The target is a DUF4325 domain-containing protein from Campylobacterales.

Target sequence: MEIYDFAKEFSKNPGLRKESMTPGISGEKFRDEVLEKYFKANKPIYIDVNGVESSLGSSFLSEAFGNIAVKYGKDKFLEIVHFVDGEKNQITKEMMINRVEEAIKKMSE

Starting minibinder: SRLTRDKRSDARDDVSDEAGIVAVPHGITISDDVTQKLIDLFFSYADDPGQTPEAFADAVRNNPEFSQYFDEKDIDRLLAIAKYYMN

Computed backbone of the complex, before any changes:
Amino acid sequence: MEIYDFAKEFSKNPGLRKESMTPGISGEKFRDEVLEKYFKANKPIYIDVNGVESSLGSSFLSEAFGNIAVKYGKDKFLEIVHFVDGEKNQITKEMMINRVEEAIKKMSE
Amino acid sequence: SRLTRDKRSDARDDVSDEAGIVAVPHGITISDDVTQKLIDLFFSYADDPGQTPEAFADAVRNNPEFSQYFDEKDIDRLLAIAKYYMN
């Protein structure tokens, strides 16, 4: 099982929605440069955010995870995107799922 | 350039999350009240076709309720949010 160490491989302090807002640490960048690769390869990603000093905010989660779930569909999203065990990881996963469900609901309206 | 319902929700999240980003490096918590006032200020500018992103950033810079928490780097991020949503 290959673990994606978010703090080491992306950022200890992830930023906002767009690259124009927080260059190098945005939800847009994580979607396009990390998540998209796993989806195109049809390979699971196991995310560990335990090393993050801050948190993944709602705008980051919506841009990265919400947007890609709309693109590939919720079933495929859940096949690909996983979080490892641990309190911070499971709290972040719960927040992410809420953003994904919201994004998919908005698509159907 | 009036914001749609979906873009208003996105903008609210971005402005709210910026307040959270500011708090973490300094070990402080910006109150829900101050965060809501910042969101309200943003929309007062975004909903006014005569206003600009720069005017919003200046309003934040010149109001001690916000400037006590936000340095110029923080205000630059708020300006970037405003530029994205106000055109």
């Amino acid at each position: 099982m290959e673990i994606y160490d978010f703090a080491k491989e992306f950022s200890k302090n992830p930023g906002l929605r767009k690259e124009s807002m927080t260059p190098g640490i945005s939800g847009e960048k994580f979607r396009d440069e990390v998540l998209e690769k796993y989806f195109k390869a049809n390979k699971p990603i196991y995310i560990d955010v335990n090393g993050v000093e801050s948190s993944l905010g709602s705008s980051f989660l919506s841009e990265a995870f919400g947007n890609i779930a709309v693109k590939y569909g919720k079933d495929k999203f859940l096949e690909i995107v996983h979080f490892v065990d641990g309190e911070k990881n499971q709290i972040t996963k719960e927040m992410m799922i809420n953003r994904v469900e919201e994004a998919i609901k908005k698509m159907s309206e | 350039s009036r914001l749609t319902r979906d873009k208003r929700s996105d903008a609210r999240d971005d402005v709210s999350d910026e307040a959270g980003i500011v708090a973490v490096p300094h070990g402080i918590t910006i109150s829900d009240d101050v965060t809501q006032k910042l969101i309200d200020l943003f929309f007062s500018y975004a909903d006014d076709p005569g206003q600009t992103p720069e005017a919003f950033a200046d309003a934040v810079r010149n109001n001690p309720e916000f400037s006590q928490y936000f340095d110029e780097k923080d205000i630059d991020r708020l300006l970037a949010i405003a530029k994205y949503y106000m055109n």

All structures and effects described here come from computational prediction rather than measurement.

Q: Would you expect Glu18Tyr and Ile75Leu to destabilise the binder–target complex?

A: No, it is likely much more stable, and this variant becomes the baseline. In binder helix 1, Glu18 only grazes target Leu16, whereas Tyr18 packs against it, plausibly a better match for a hydrophobic side chain. Binder Val22 takes over from Ile21 against target Gly15 and Leu16. Position 75, in helix 5, makes no lasting contact.

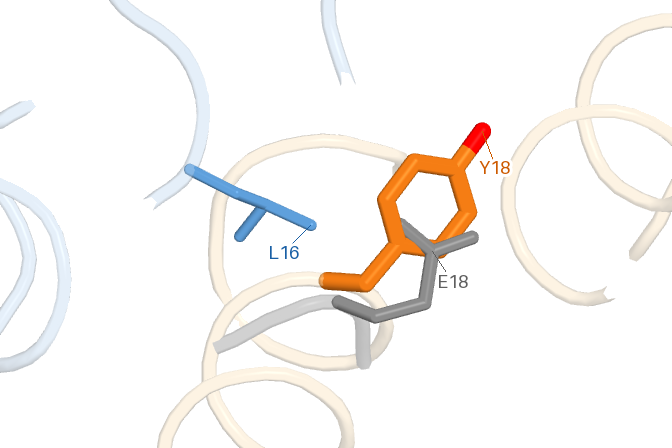
Glu18Tyr beside target Leu16, with the old side chain gray, the new one orange and the target blue. Here and below, any dashes link polar atoms that lie close in one sampled model; the text goes by what most predictions agree on, which may be fewer bonds.

Q: How would Asp10Ser, Asp14Glu, Tyr18Trp and Val22Leu, all in helix 1, change the interaction?

A: They likely wouldn't change it, so the baseline stays. Ser10 gives up a salt bridge to target Arg17, but Glu14 preserves Asp14's bridge to that residue and its hydrogen bond to target Ser59. Trp18 and Leu22 still cover target Leu16.

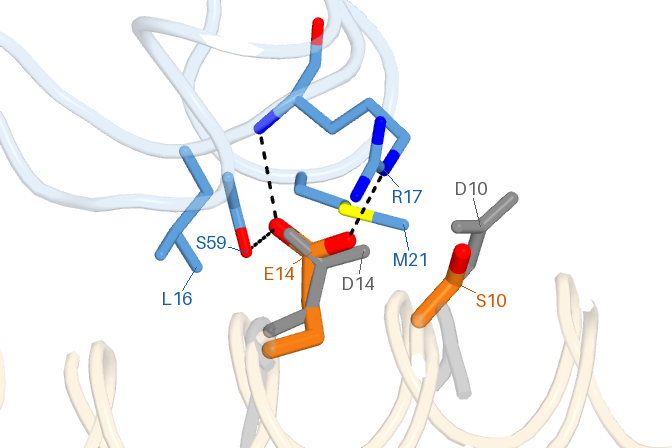
Asp14Glu and Asp10Ser near target Arg17, Met21 and Ser59.

Q: True or false: the Val24Phe, Gln36Glu variant would outperform the baseline.

A: False, it is predicted to underperform and is dropped. Phe24 in helix 1 gains contact with target Asn13, Glu53 and Ser54, while position 36 in helix 2 stays off the interface. Binder Tyr18 and Val22 lose target Leu16 as Ile21 returns to it, which may outweigh the gain.

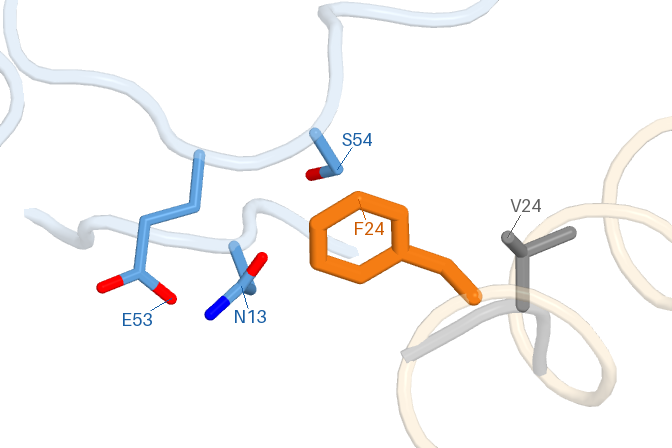
Val24Phe beside target Asn13, Glu53 and Ser54.

Q: Suppose someone swaps in Asp13Lys and Ile21Glu. Is that an upgrade for binding?

A: No, it is a large predicted downgrade. These helix 1 positions only skim the target in the baseline. Now Lys13 pairs with target Glu102 but lies near the like-charged Arg99, and Glu21 hydrogen-bonds to target Ser58. The binder shifts and its Asp10 loses target Arg17, so the new bonds seem to come at the expense of a better arrangement.

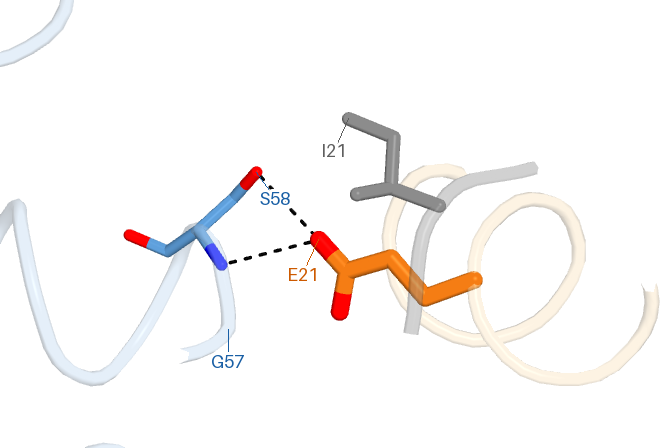
Ile21Glu near target Gly57 and Ser58, with the old binder laid onto the new pose.

Q: After Asp10Met, Pro25Lys, Thr29Val and Val60Leu, how well does this binder bind?

A: Probably better than before, and all four are kept. Met10 lies against target Arg17 without the former salt bridge. Binder Ile21 replaces Val22 on target Gly15 and Leu16, and binder Arg77 hydrogen-bonds to the backbone of target Met21. The other substitutions lie off the interface. Removing a proline might steady helix 1, but no single substitution can be credited.

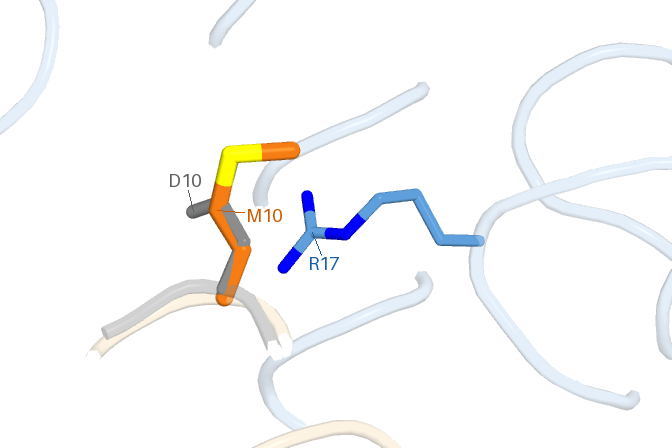
Asp10Met beside target Arg17.

Q: Were the binder to carry Ile21Lys and Ala80Gly, how would it fare?

A: Likely far worse than the baseline. Lys21 retains the contacts with target Gly15 and Leu16 and adds hydrogen bonds to the target backbone at Pro14 and Ser55. Position 80 in helix 5 remains marginal. The contacts don't explain the drop, though partly burying a charge or loosening a helix with glycine could.

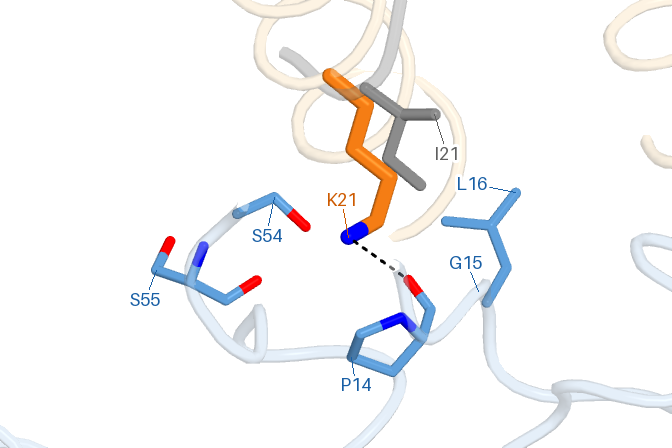
Ile21Lys among target Pro14, Gly15, Leu16 and Ser55.

Q: Would you expect Val15Phe and Val24Phe to destabilise the complex?

A: No, it is likely stabilised, and this becomes the baseline. Val24 meets target Ser54, while the larger Phe24 also reaches target Glu53. Position 15, also in helix 1, has no steady contact. Unlike in the earlier Phe24 variant, binder Tyr18 stays on target Leu16, so the ring's value may depend on the surrounding sequence.

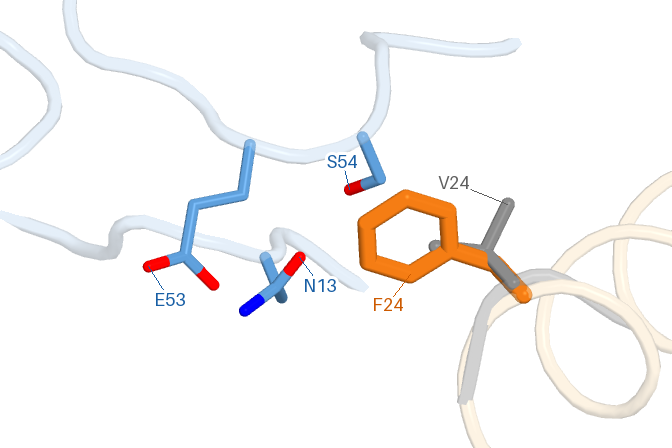
Val24Phe near target Asn13, Glu53 and Ser54.

Q: How would Asp17Thr and Phe24Leu change the interaction?

A: They are expected to weaken it greatly. Asp17 in helix 1 hydrogen-bonds to the backbone of target Ser58 and Ser59, whereas Thr17 merely rests on target Leu16. A carboxylate suits backbone NH groups, so its loss is a plausible cause, although Leu24 also surrenders most of the ring's packing.

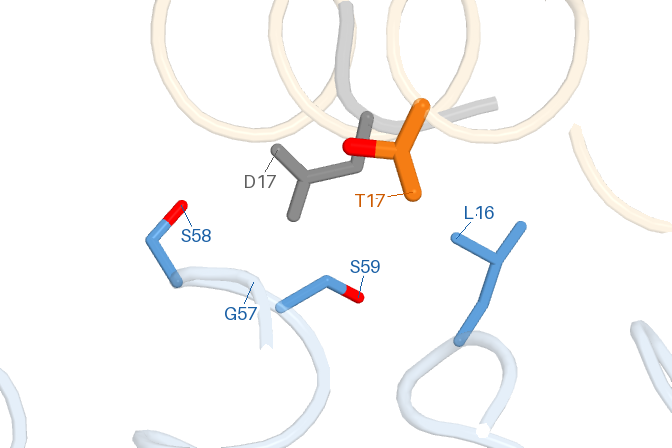
Asp17Thr with target Leu16, Gly57, Ser58 and Ser59.

Q: True or false: the Arg5Leu, Pro49Glu variant would outperform the baseline.

A: False, the two are predicted to tie, and the baseline stands. Position 5 in helix 1 and position 49 in a loop hold no target contact before or after.

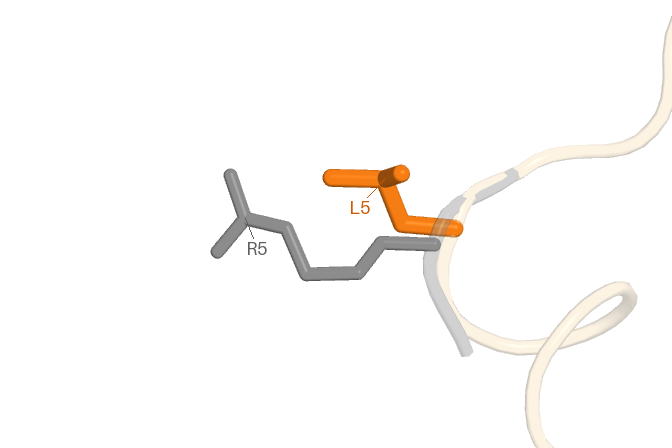
Arg5Leu, with no target residue close enough to draw.

Q: Suppose Asp33Glu, Thr35Val, Glu65Leu and Leu75Ile are swapped in. Is that an upgrade?

A: No, the prediction is more of a wash, and none is kept. These positions in helices 2, 4 and 5 all stay off the interface. Restoring Ile75 at no apparent cost suggests that Tyr18 drives the first variant's gain.

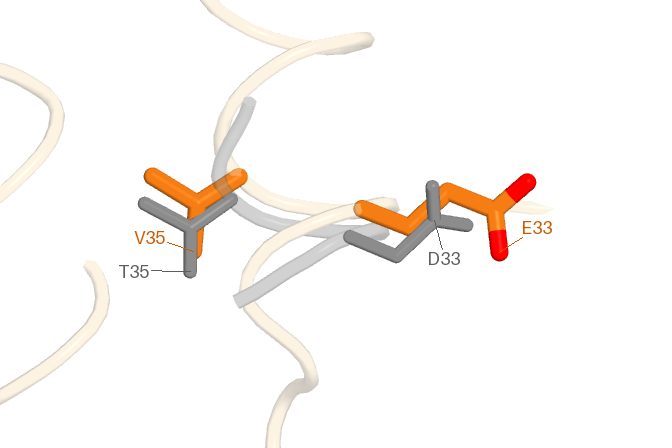
Asp33Glu and Thr35Val, with no target residue nearby.

Q: After Phe24Tyr and Arg77Gly, how well does this binder bind?

A: Probably about as well as before, leaving the baseline unchanged. Tyr24 keeps the ring against target Glu53 and Ser54 and adds a hydrogen bond to the former's backbone. Gly77 in helix 5 loses arginine's contacts with target Met21 and Pro23. The effects may cancel, or both may be small.

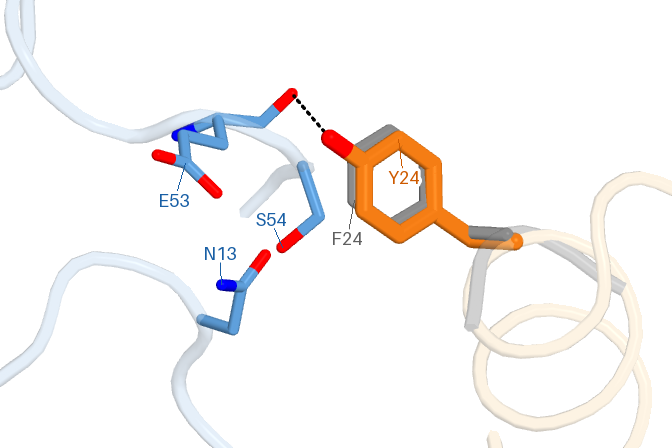
Phe24Tyr beside target Asn13, Glu53 and Ser54.

Q: Were the binder to carry Asp33Glu and Ala80Glu, how would it fare?

A: Likely on par with the baseline, which is retained. Glu80, like alanine, only brushes target Ser20 and Met21, so this edge appears to have room for a charge. Position 33 remains out of contact.

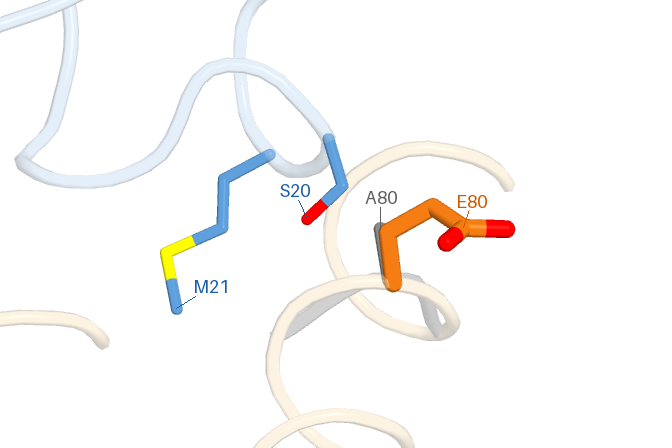
Ala80Glu near target Ser20 and Met21.

Q: Would you expect Asp14Ala, Tyr18Ala, Ile21Trp and Ala80Trp to destabilise the complex?

A: Yes, likely severely, and no reliable placement of the binder emerges. The alanines remove Asp14's bonds to target Arg17 and Ser59 and Tyr18's packing on target Leu16, while the tryptophans add bulk. Any of these could contribute.

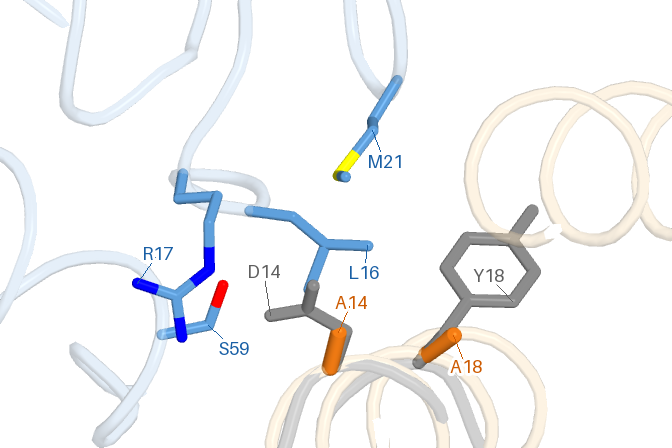
Asp14Ala and Tyr18Ala laid onto the earlier pose, near target Leu16, Arg17, Met21 and Ser59.

Q: How would Lys25Arg and Asp32Ala change the interaction?

A: They likely wouldn't change it, and neither is kept. These positions in helices 1 and 2 have no steady target partner. A salt bridge appears between binder Arg5 and target Glu109 without evident benefit.

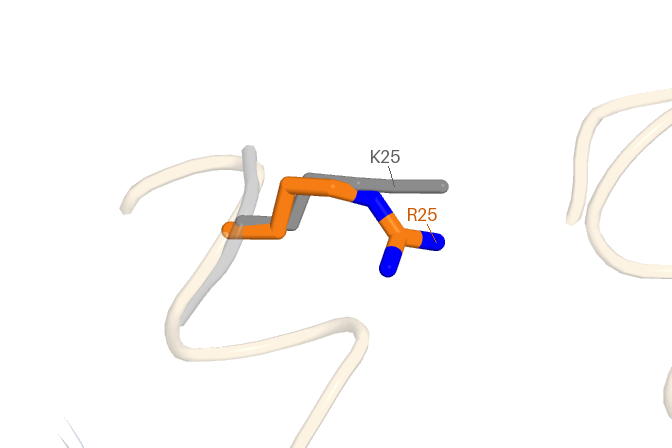
Lys25Arg, with no target residue in range.

Q: True or false: the Met10Gln, Asp13Thr, Asp14Asn, Tyr84Asp variant would outperform the baseline.

A: False, it is predicted to fall far short, and its position on the target is uncertain. In the baseline, Met10 touches target Arg17, Asp13 touches target Ser58, and Tyr84 in helix 5 covers target Lys18 and Met21. Neutral Asn14 also cannot form Asp14's salt bridge. The individual costs can't be separated.

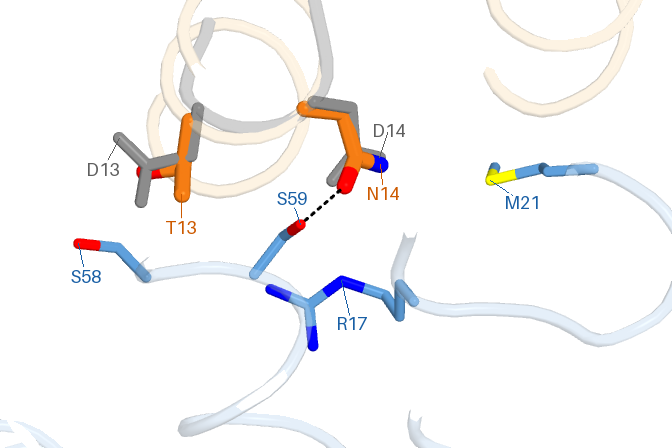
Asp14Asn and Asp13Thr with target Arg17, Met21, Ser58 and Ser59.

Q: Suppose someone swaps in Met10Glu, Tyr18Met, Phe24Ser and Ala80Leu. Is that an upgrade?

A: No, it is a predicted downgrade. Glu10 and Met18 keep their predecessors' partners, and Leu80 settles against target Met21. However, Ser24 loses target Glu53 and Ser54, binder Ile21 leaves target Leu16, and binder Asp17 packs less on target Ser59. The lost packing may be responsible.

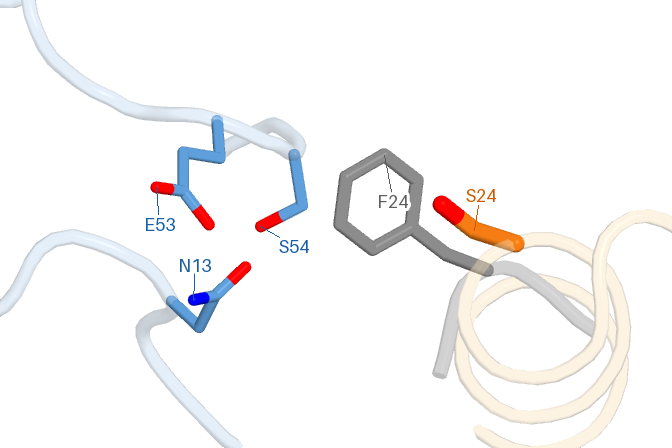
Phe24Ser near target Asn13, Glu53 and Ser54.

Q: After Met10Asp, Asp14Trp, Phe24Gln and Ala80Val, how well does this binder bind?

A: Probably far less well, and in a different pose. Trp14 meets target Met95 instead of Arg17, while Gln24 and Val80 make little or no contact. Asp10 now bonds to target Ser58 and Ser59, Asp17's partners in the baseline, suggesting that this site attracts a carboxylate.

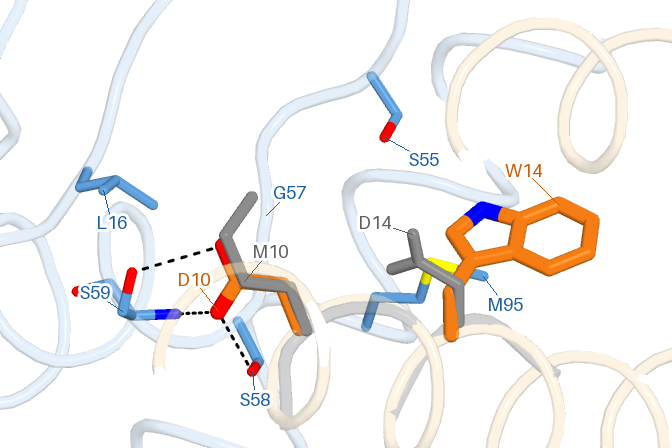
Asp14Trp and Met10Asp near target Ser58, Ser59 and Met95, with the old binder laid onto the new pose.

Q: Were the binder to carry Asp17Tyr and Phe24Tyr, how would it fare?

A: Likely far worse than the baseline, with no dependable pose. Tyr24 is tolerated in an earlier variant, so suspicion falls on Tyr17, whose bulky neutral ring probably cannot reproduce aspartate's bonds to the backbone of target Ser58 and Ser59.

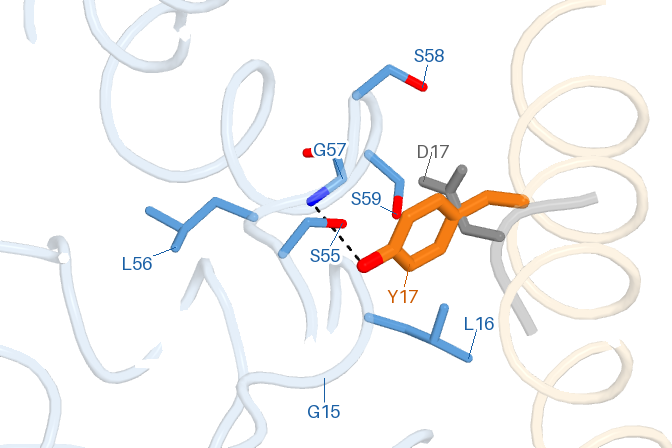
Asp17Tyr near target Gly57, Ser58 and Ser59.

The best design carries Asp10Met, Val15Phe, Glu18Tyr, Val24Phe, Pro25Lys, Thr29Val, Val60Leu and Ile75Leu. It is predicted to bind far better than the start, with a confidently modelled interface.

Final sequence: SRLTRDKRSMARDDFSDYAGIVAFKHGIVISDDVTQKLIDLFFSYADDPGQTPEAFADALRNNPEFSQYFDEKDLDRLLAIAKYYMN

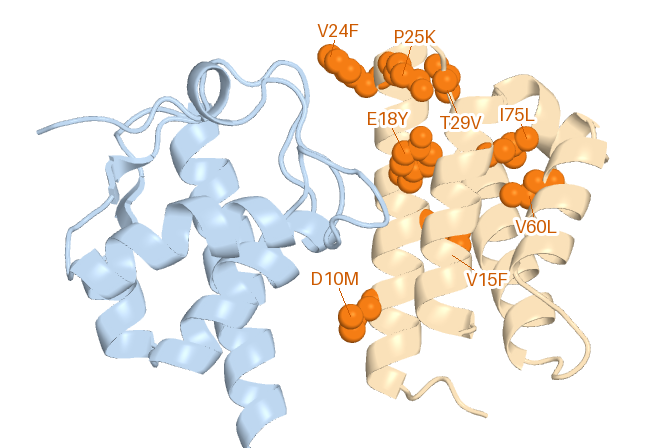
The final complex, with the target pale blue, the binder pale orange and the substituted side chains as orange spheres.

The predictions favor a binder whose helix 1 offers acidic anchors beside hydrophobic packing. Position 17 wants aspartate for the backbone of target Ser58 and Ser59, and position 14 wants aspartate or glutamate for target Arg17 and Ser59. An aromatic ring at 18 and isoleucine at 21 suit the target's Gly15–Leu16 loop, and a ring at 24 can cover target Glu53 and Ser54, apparently provided Tyr18 stays in place. From helix 5, Ile81 and Tyr84 pack around target Met21.

Binder position 10 accepts varied side chains, and substitutions confined to positions off the interface make little predicted difference. Although the substitutions come in groups, the pattern argues against removing the acid at 14 or 17, putting a charge at 21, or shrinking the rings at 18, 24 and 84, even when new hydrogen bonds appear in exchange.